The target was a DUF1573 domain-containing protein from Chryseobacterium.

Target sequence: MKKKEDGTTVDFGTLKKKNILSKNYSFKYINQMHDTLKVYGVLDGCDCTTSKVKEGLYSKNDTIIVETSYNPNKYKDKGLIVKQIFLVTNKTISKYDTIYPFTLKGIVE

Starting nanobody, numbered sequentially along the chain: QVQLVESGGGLVQVGGSLRLSCVVSGSTFSNSYVGWYRQAPGKRREMVADILRSGRAVYAGSVKGRFTISRDNAKKTSYLQMNNVKPEDTGVYYCRLISRGLYWGQGTQVTVSS

All structures and outcomes here were computed, with each predicted complex judged at its binding interface, and none was measured.

## Design 1

The combination p.Arg53Leu + p.Arg100Tyr + p.Leu102Phe was predicted to diminish binding greatly relative to the starting nanobody. In the binder's CDR2, Arg53 had formed a salt bridge with target Asp44, hydrogen-bonded to the target Thr49 backbone and rested against its neighbor Thr50. Leucine, which has no charge or side-chain donor, merely lay against target Asp44, a plausible cause of the decline. In CDR3, Tyr100 only grazed the target, while Phe102 kept the contacts with target Phe86 and Ile99. The starting design remained the incumbent.

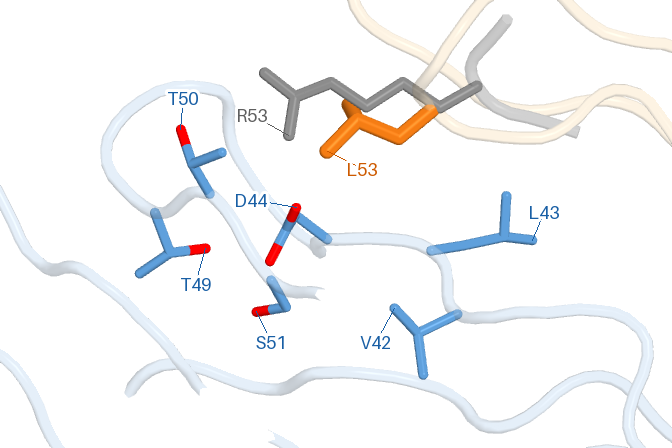
The p.Arg53Leu site, with the old side chain in gray, the new one in orange and target residues, including Asp44, Thr49 and Thr50, in blue. Only one of the repeated predictions is pictured each time, with dashes for its possible hydrogen bonds; the discussion ignores those that don't recur across predictions.

## Design 2

A steep fall in predicted binding followed p.Tyr33His + p.Arg53Lys. Tyr33, in the binder's CDR1, had leaned on target Leu43, and lysine preserved the positive charge at position 53. However, the variant could not be placed reliably on the target, so no new contacts were available to explain the result.

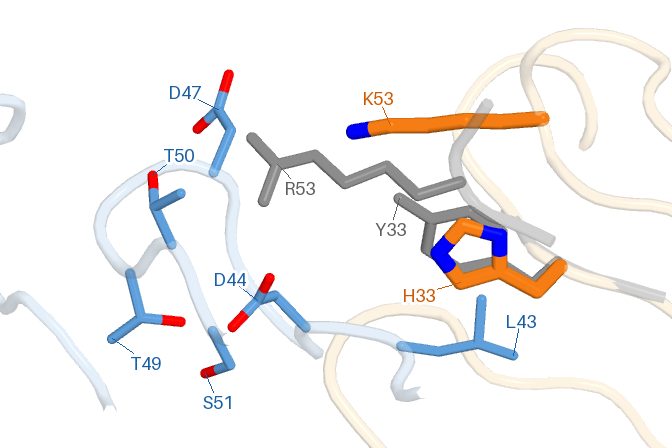
The replacements p.Tyr33His + p.Arg53Lys, laid onto the earlier design's pose near target Leu43 and Asp44.

## Design 3

Together, p.Arg53Lys + p.Arg100Gly + p.Gly101Ile were predicted to boost binding. Lys53 kept the salt bridge to target Asp44, though not arginine's other contacts. Where Arg100 had only brushed target Gly45, Gly100 formed a backbone-to-backbone hydrogen bond with it. Having no side chain, glycine may have let CDR3 settle more comfortably against this target loop. Ile101, like the glycine before it, scarcely reached target Gln84 and Phe86. No replacement could be credited alone, and all three entered the new incumbent.

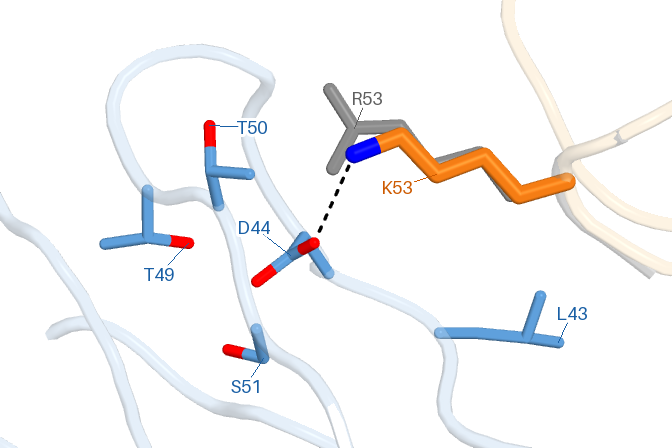
The p.Arg53Lys site beside target Asp44, Thr49 and Thr50.

## Design 4

Compared with this incumbent, p.Gly100Asp + p.Leu102Ile was predicted to diminish binding sharply. Asp100 lost the backbone hydrogen bond to target Gly45, and its negative charge may have been unwelcome near a target loop carrying Asp44 and Asp47. Ile102 still met target Phe86, but binder Ile98 lost its contact with target Leu43.

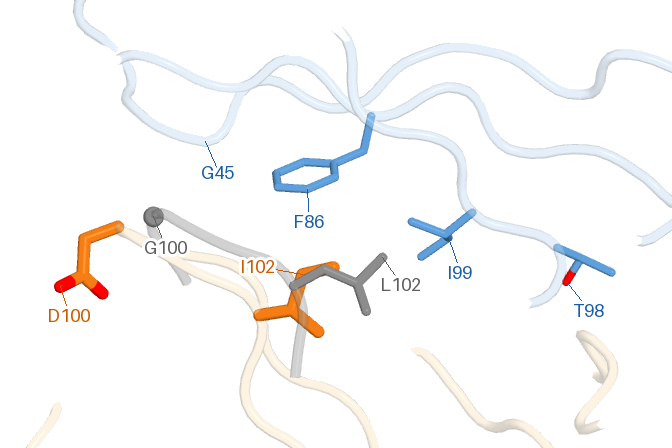
The replacements p.Gly100Asp + p.Leu102Ile near target Gly45 and Phe86.

## Design 5

With p.Tyr33Ala + p.Lys53Tyr + p.Val58Ile, predicted binding was greatly diminished. Ala33 no longer held target Leu43, and Tyr53 exchanged the salt bridge for a hydrogen bond to the target Asp44 backbone. In CDR2, Ile58 lay against target Tyr40 as valine had. Nearby nonpolar contacts were reshuffled, but apparently did not make up for the missing ring and charge pair.

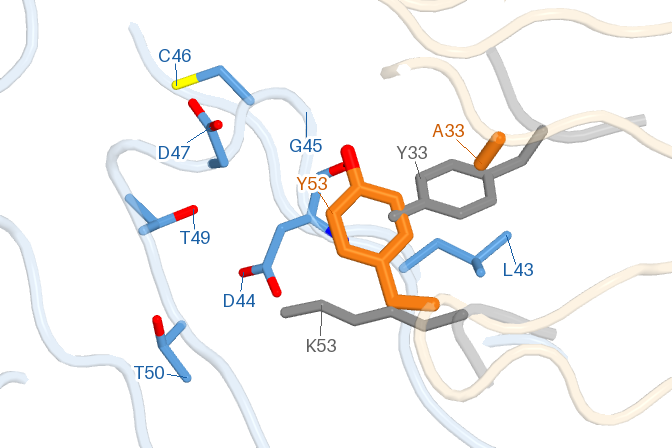
The replacements p.Tyr33Ala + p.Lys53Tyr near target Leu43 and Asp44.

## Design 6

The set p.Tyr33Asp + p.Gly100Phe + p.Ile101Lys was also predicted to diminish binding severely. No dependable binding arrangement emerged. Aspartate might have been a poor partner for nonpolar target Leu43, and phenylalanine too bulky beside target Gly45, but neither idea could be checked against contacts.

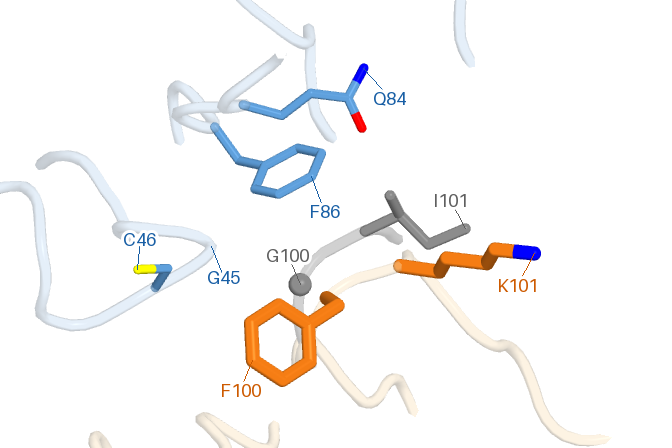
The replacements p.Gly100Phe + p.Ile101Lys with target Gly45, Gln84 and Phe86.

## Design 7

Predicted binding dropped far below the incumbent's with p.Gly100Leu + p.Leu102Met. Yet Leu100 retained the backbone hydrogen bond to target Gly45, and Met102 took over leucine's contact with target Phe86. The contacts did not explain the loss, but showed that keeping this hydrogen bond was not enough.

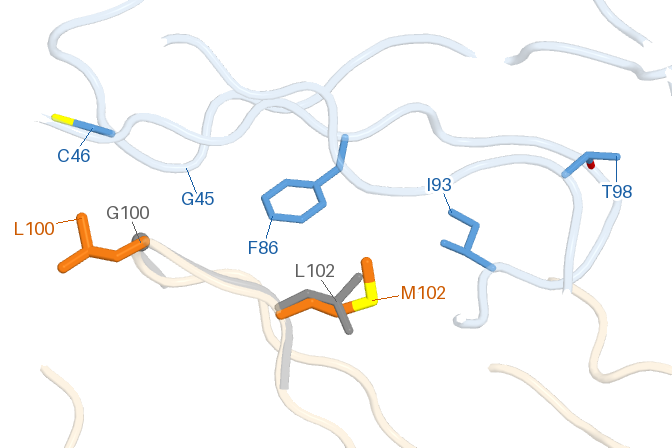
The replacements p.Gly100Leu + p.Leu102Met near target Gly45 and Phe86.

## Design 8

For p.Tyr33Ala + p.Ile98Val + p.Gly100Lys, the prediction was again much diminished binding. All three positions kept their partners: Ala33 touched target Leu43, Val98 in CDR3 touched target Leu43 and Phe86, and Lys100 bonded to the target Gly45 backbone. The smaller side chains at 33 and 98 may have covered the nonpolar surface less fully.

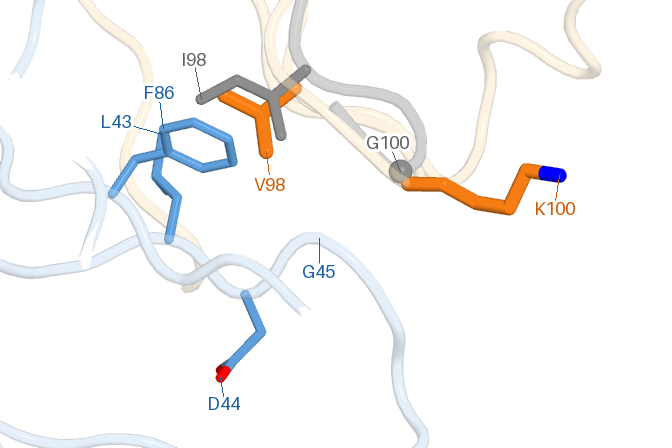
The replacements p.Ile98Val + p.Gly100Lys beside target Leu43, Gly45 and Phe86.

## Design 9

The pair p.Gly100Ser + p.Ile101Thr was predicted to diminish binding substantially. Ser100 lost the backbone hydrogen bond and only skimmed target Gly45 and Gln84, while Thr101 stayed as peripheral as isoleucine. Binder framework residue Trp104 gained a hydrogen bond to target Asp97, which apparently did not compensate.

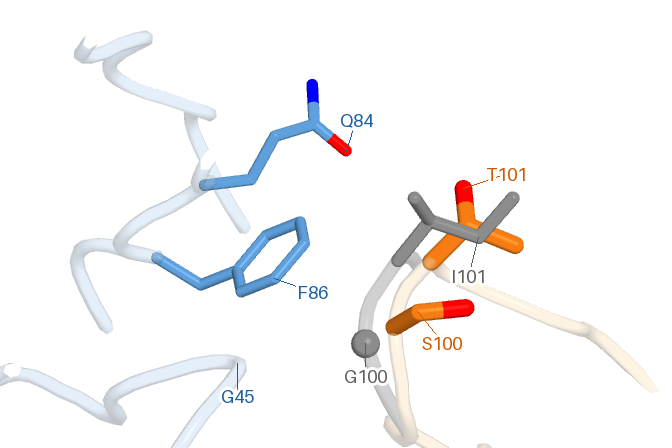
The replacements p.Gly100Ser + p.Ile101Thr near target Gly45, Gln84 and Phe86.

## Design 10

A large loss of predicted binding accompanied p.Arg56Ser + p.Gly100Ala. Arg56, in CDR2, had formed a salt bridge with target Glu55, whereas the short, neutral serine made no lasting contact. Ala100 kept the backbone bond to target Gly45. The broken charge pair was the visible change, although a cost from the added methyl group could not be excluded.

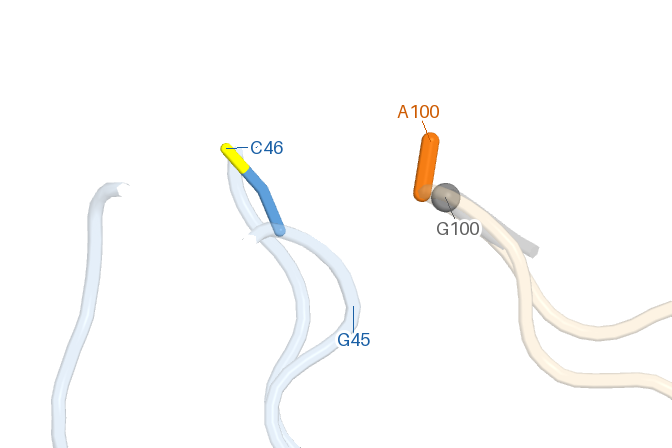
The p.Gly100Ala site beside target Gly45 and Cys46.

## Design 11

The replacements p.Lys53Ser + p.Gly100Asn were predicted to diminish binding, clearly though not drastically. Ser53 gave up the salt bridge but hydrogen-bonded to target Asp44 and to the backbones of target Val42 and Asp44. Asn100 preserved the bond to target Gly45, while binder Asp50 lost touch with target Val88. The new polar network may have partly offset the missing charge.

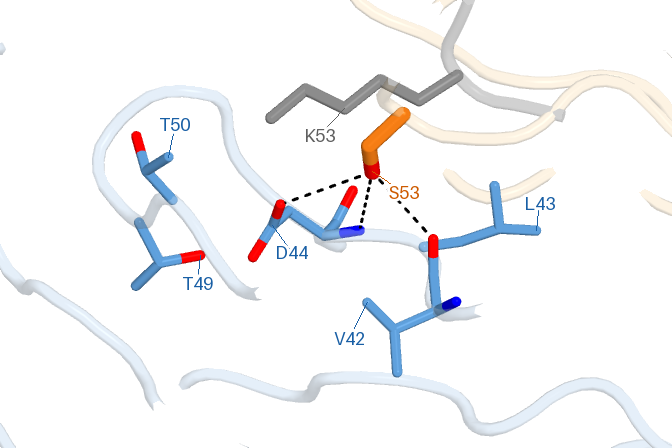
The p.Lys53Ser site with target Val42 and Asp44.

## Design 12

Combining p.Tyr33Glu + p.Arg96Leu + p.Ile98Val was predicted to diminish binding heavily. In the incumbent, all three positions bordered target Leu43, Arg96 of CDR3 only marginally. The variant's placement was too uncertain to yield contacts. As in design 6, an acid at position 33 may have suited neither that leucine nor the adjacent target Asp44.

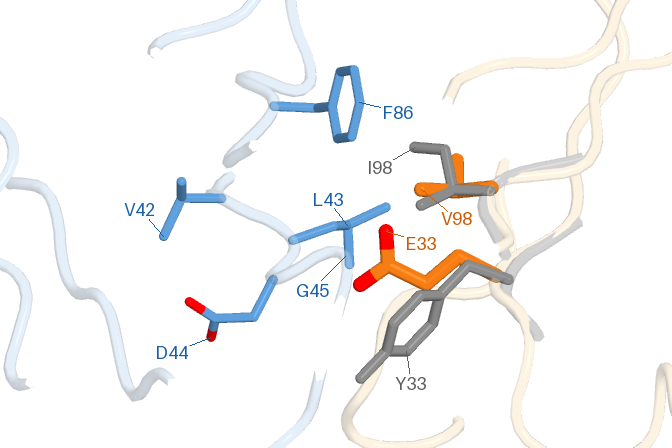
The replacements p.Tyr33Glu + p.Ile98Val, laid onto the earlier design's pose near target Leu43, Asp44 and Phe86.

## Design 13

With p.Leu52Tyr + p.Lys53Phe in CDR2, predicted binding fell steeply. Leu52 had rested on target Val88; tyrosine instead lay along target Tyr40, Gly41 and Leu43, hydrogen-bonding to the backbones of the first two. Phe53 lost the salt bridge to target Asp44 and sat against target Asp47, whose charge it could not balance. The added contacts seemingly did not repay those surrendered.

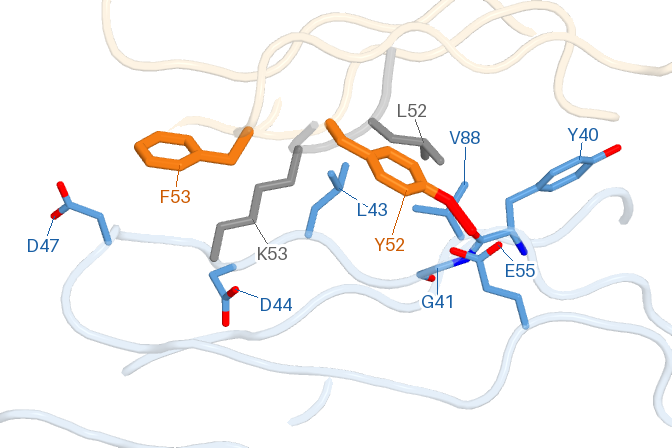
The replacements p.Leu52Tyr + p.Lys53Phe among target Tyr40, Gly41, Asp44, Asp47 and Val88.

## Design 14

The pair p.Asp50Arg + p.Ile98Met was predicted to diminish binding greatly. Asp50 of CDR2 had contacted target Val88, and Ile98 had spanned target Leu43 and Phe86. The longer side chains may have crowded these sites, but without a trustworthy model of the complex the cause remained unresolved.

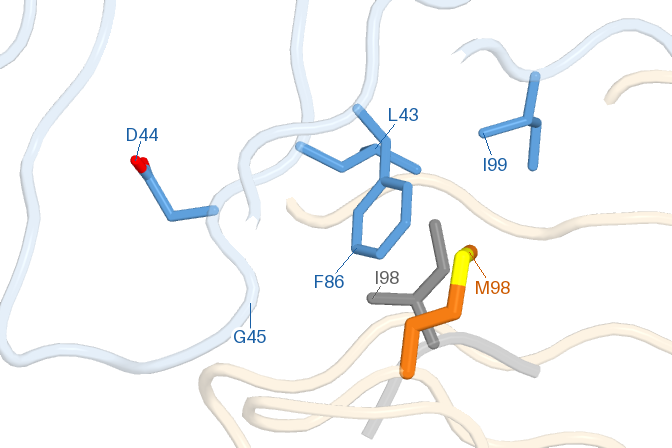
The p.Ile98Met site with target Leu43 and Phe86.

## Design 15

Predicted binding was essentially unchanged by p.Tyr33Trp + p.Ile98Leu. Trp33 kept the contact with target Leu43 and added a hydrogen bond to the target Asp44 backbone. Leu98 retained target Leu43 and traded Phe86 for Asp44, Gly45 and Gln84, while binder Tyr37 and Arg96 picked up target Phe86. However, the salt bridge from binder Arg56 to target Glu55 disappeared. Gains and losses may have canceled, and the incumbent stayed.

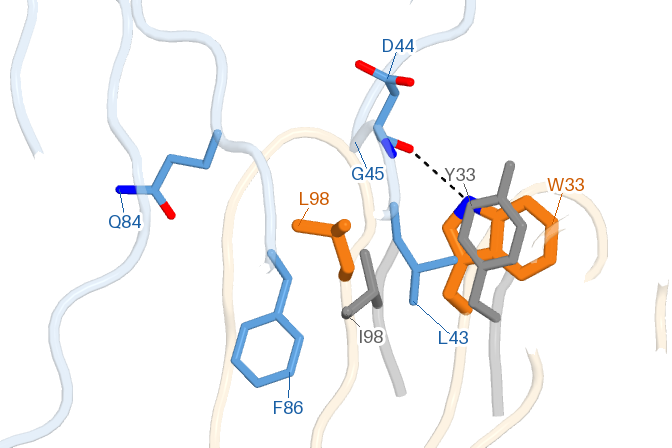
The replacements p.Tyr33Trp + p.Ile98Leu near target Leu43, Asp44, Gln84 and Phe86.

## Design 16

The combination p.Tyr33Ile + p.Ile51Val + p.Val58Leu was predicted to diminish binding markedly. Ile33 still met target Leu43, Val51 in CDR2 remained at that residue's fringe, and Leu58 still met target Tyr40. Binder Lys53 gained a hydrogen bond to the target Thr49 backbone, while binder Leu52 left target Val88. These modest shifts did not readily explain so large a decline.

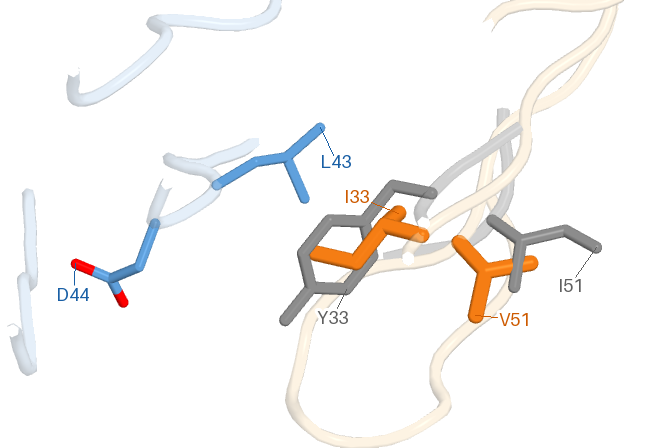
The replacements p.Tyr33Ile + p.Ile51Val near target Leu43 and Asp44.

## Design 17

In CDR1, p.Phe29Ser + p.Tyr33His was predicted to boost binding. His33 kept the contact with target Leu43 and added a hydrogen bond to the target Asp44 backbone, as a compact ring bearing a donor can. Binder Asn31 newly bonded to that backbone and touched target Asp47. Position 29 made no lasting contact before or after, so any contribution was presumably indirect, perhaps through loop shape.

Both replacements entered the incumbent. His33 and Lys53 had fared poorly together in design 2, suggesting that their value depended on the binder's residues at 29, 100 or 101.

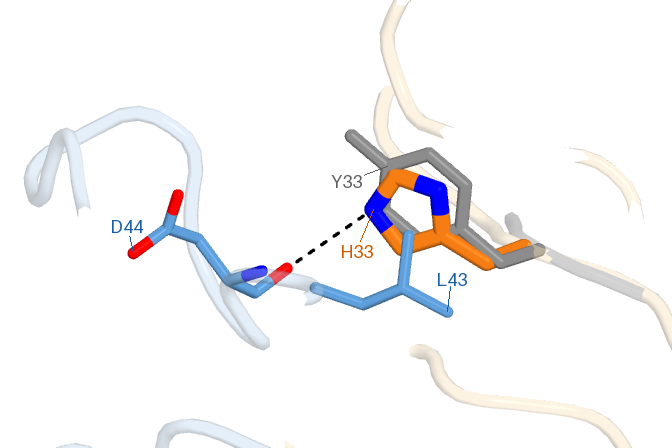
The p.Tyr33His site beside target Leu43 and Asp44.

## Design 18

Against the new incumbent, p.Asn31Gln + p.Val58Leu was predicted to diminish binding sharply. Asn31 had hydrogen-bonded to the backbones of target Asp44 and Gly45; Gln31 lost both bonds and kept only the contact with target Asp47. Its extra methylene probably put the amide out of register. Leu58 still lay against target Tyr40, but could have shared the blame.

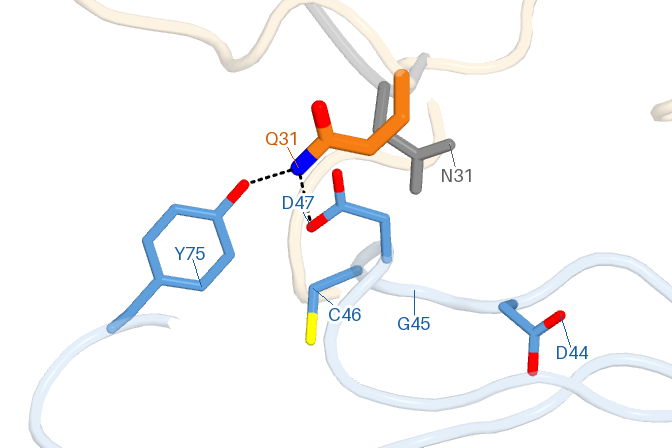
The p.Asn31Gln site beside target Asp44, Gly45 and Asp47.

## What the predictions favored

Design 17 was the best overall, carrying p.Phe29Ser + p.Tyr33His + p.Arg53Lys + p.Arg100Gly + p.Gly101Ile. Its interface was modeled with confidence, and it was predicted to bind far better than the starting nanobody.

Final sequence: QVQLVESGGGLVQVGGSLRLSCVVSGSTSSNSHVGWYRQAPGKRREMVADILKSGRAVYAGSVKGRFTISRDNAKKTSYLQMNNVKPEDTGVYYCRLISGILYWGQGTQVTVSS

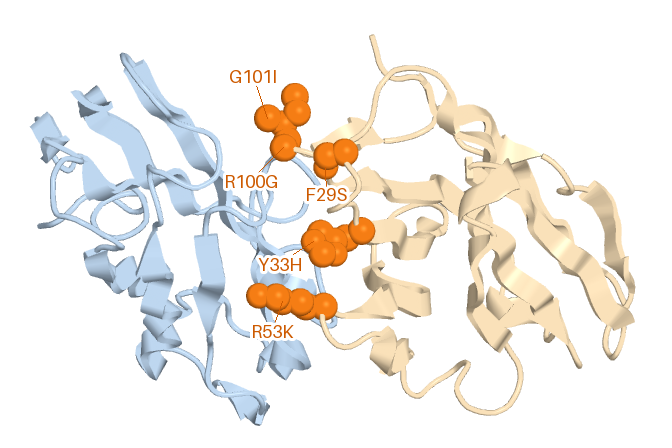
The whole final complex, with the target in pale blue, the binder in pale orange and side chains that differ from the start as orange spheres.

The predictions favored a binder that hydrogen-bonded to the backbone of target Asp44 and Gly45. Three binder positions did so: a short amide at 31, a donor-bearing ring at 33 and glycine at 100. Every design that replaced Gly100 fared worse, even when its hydrogen bond survived.

They also favored nonpolar cover for the neighboring target strands. Binder His33 and Ile98 met target Leu43, Ile98 and Leu102 met target Phe86, and Met47 and Val58 met target Tyr40, whose contact was reinforced by a hydrogen bond from the binder's Tyr59 backbone. Binder Asp50 and Leu52 lay against target Val88, and Tyr37, Arg96 and Leu102 against target Ile99. Positive charge was preferred in CDR2, with Arg56 pairing with target Glu55 and a basic residue at 53, although the Lys53 salt bridge was not among the final model's main contacts.

The changes to avoid appeared to be acidic or aliphatic residues at binder position 33, neutral residues at 53 or 56, longer side chains at 31, 50 or 58, and any side chain at 100. Because replacements were always tested in groups, these preferences remained inferences, best supported where a pattern recurred across several designs.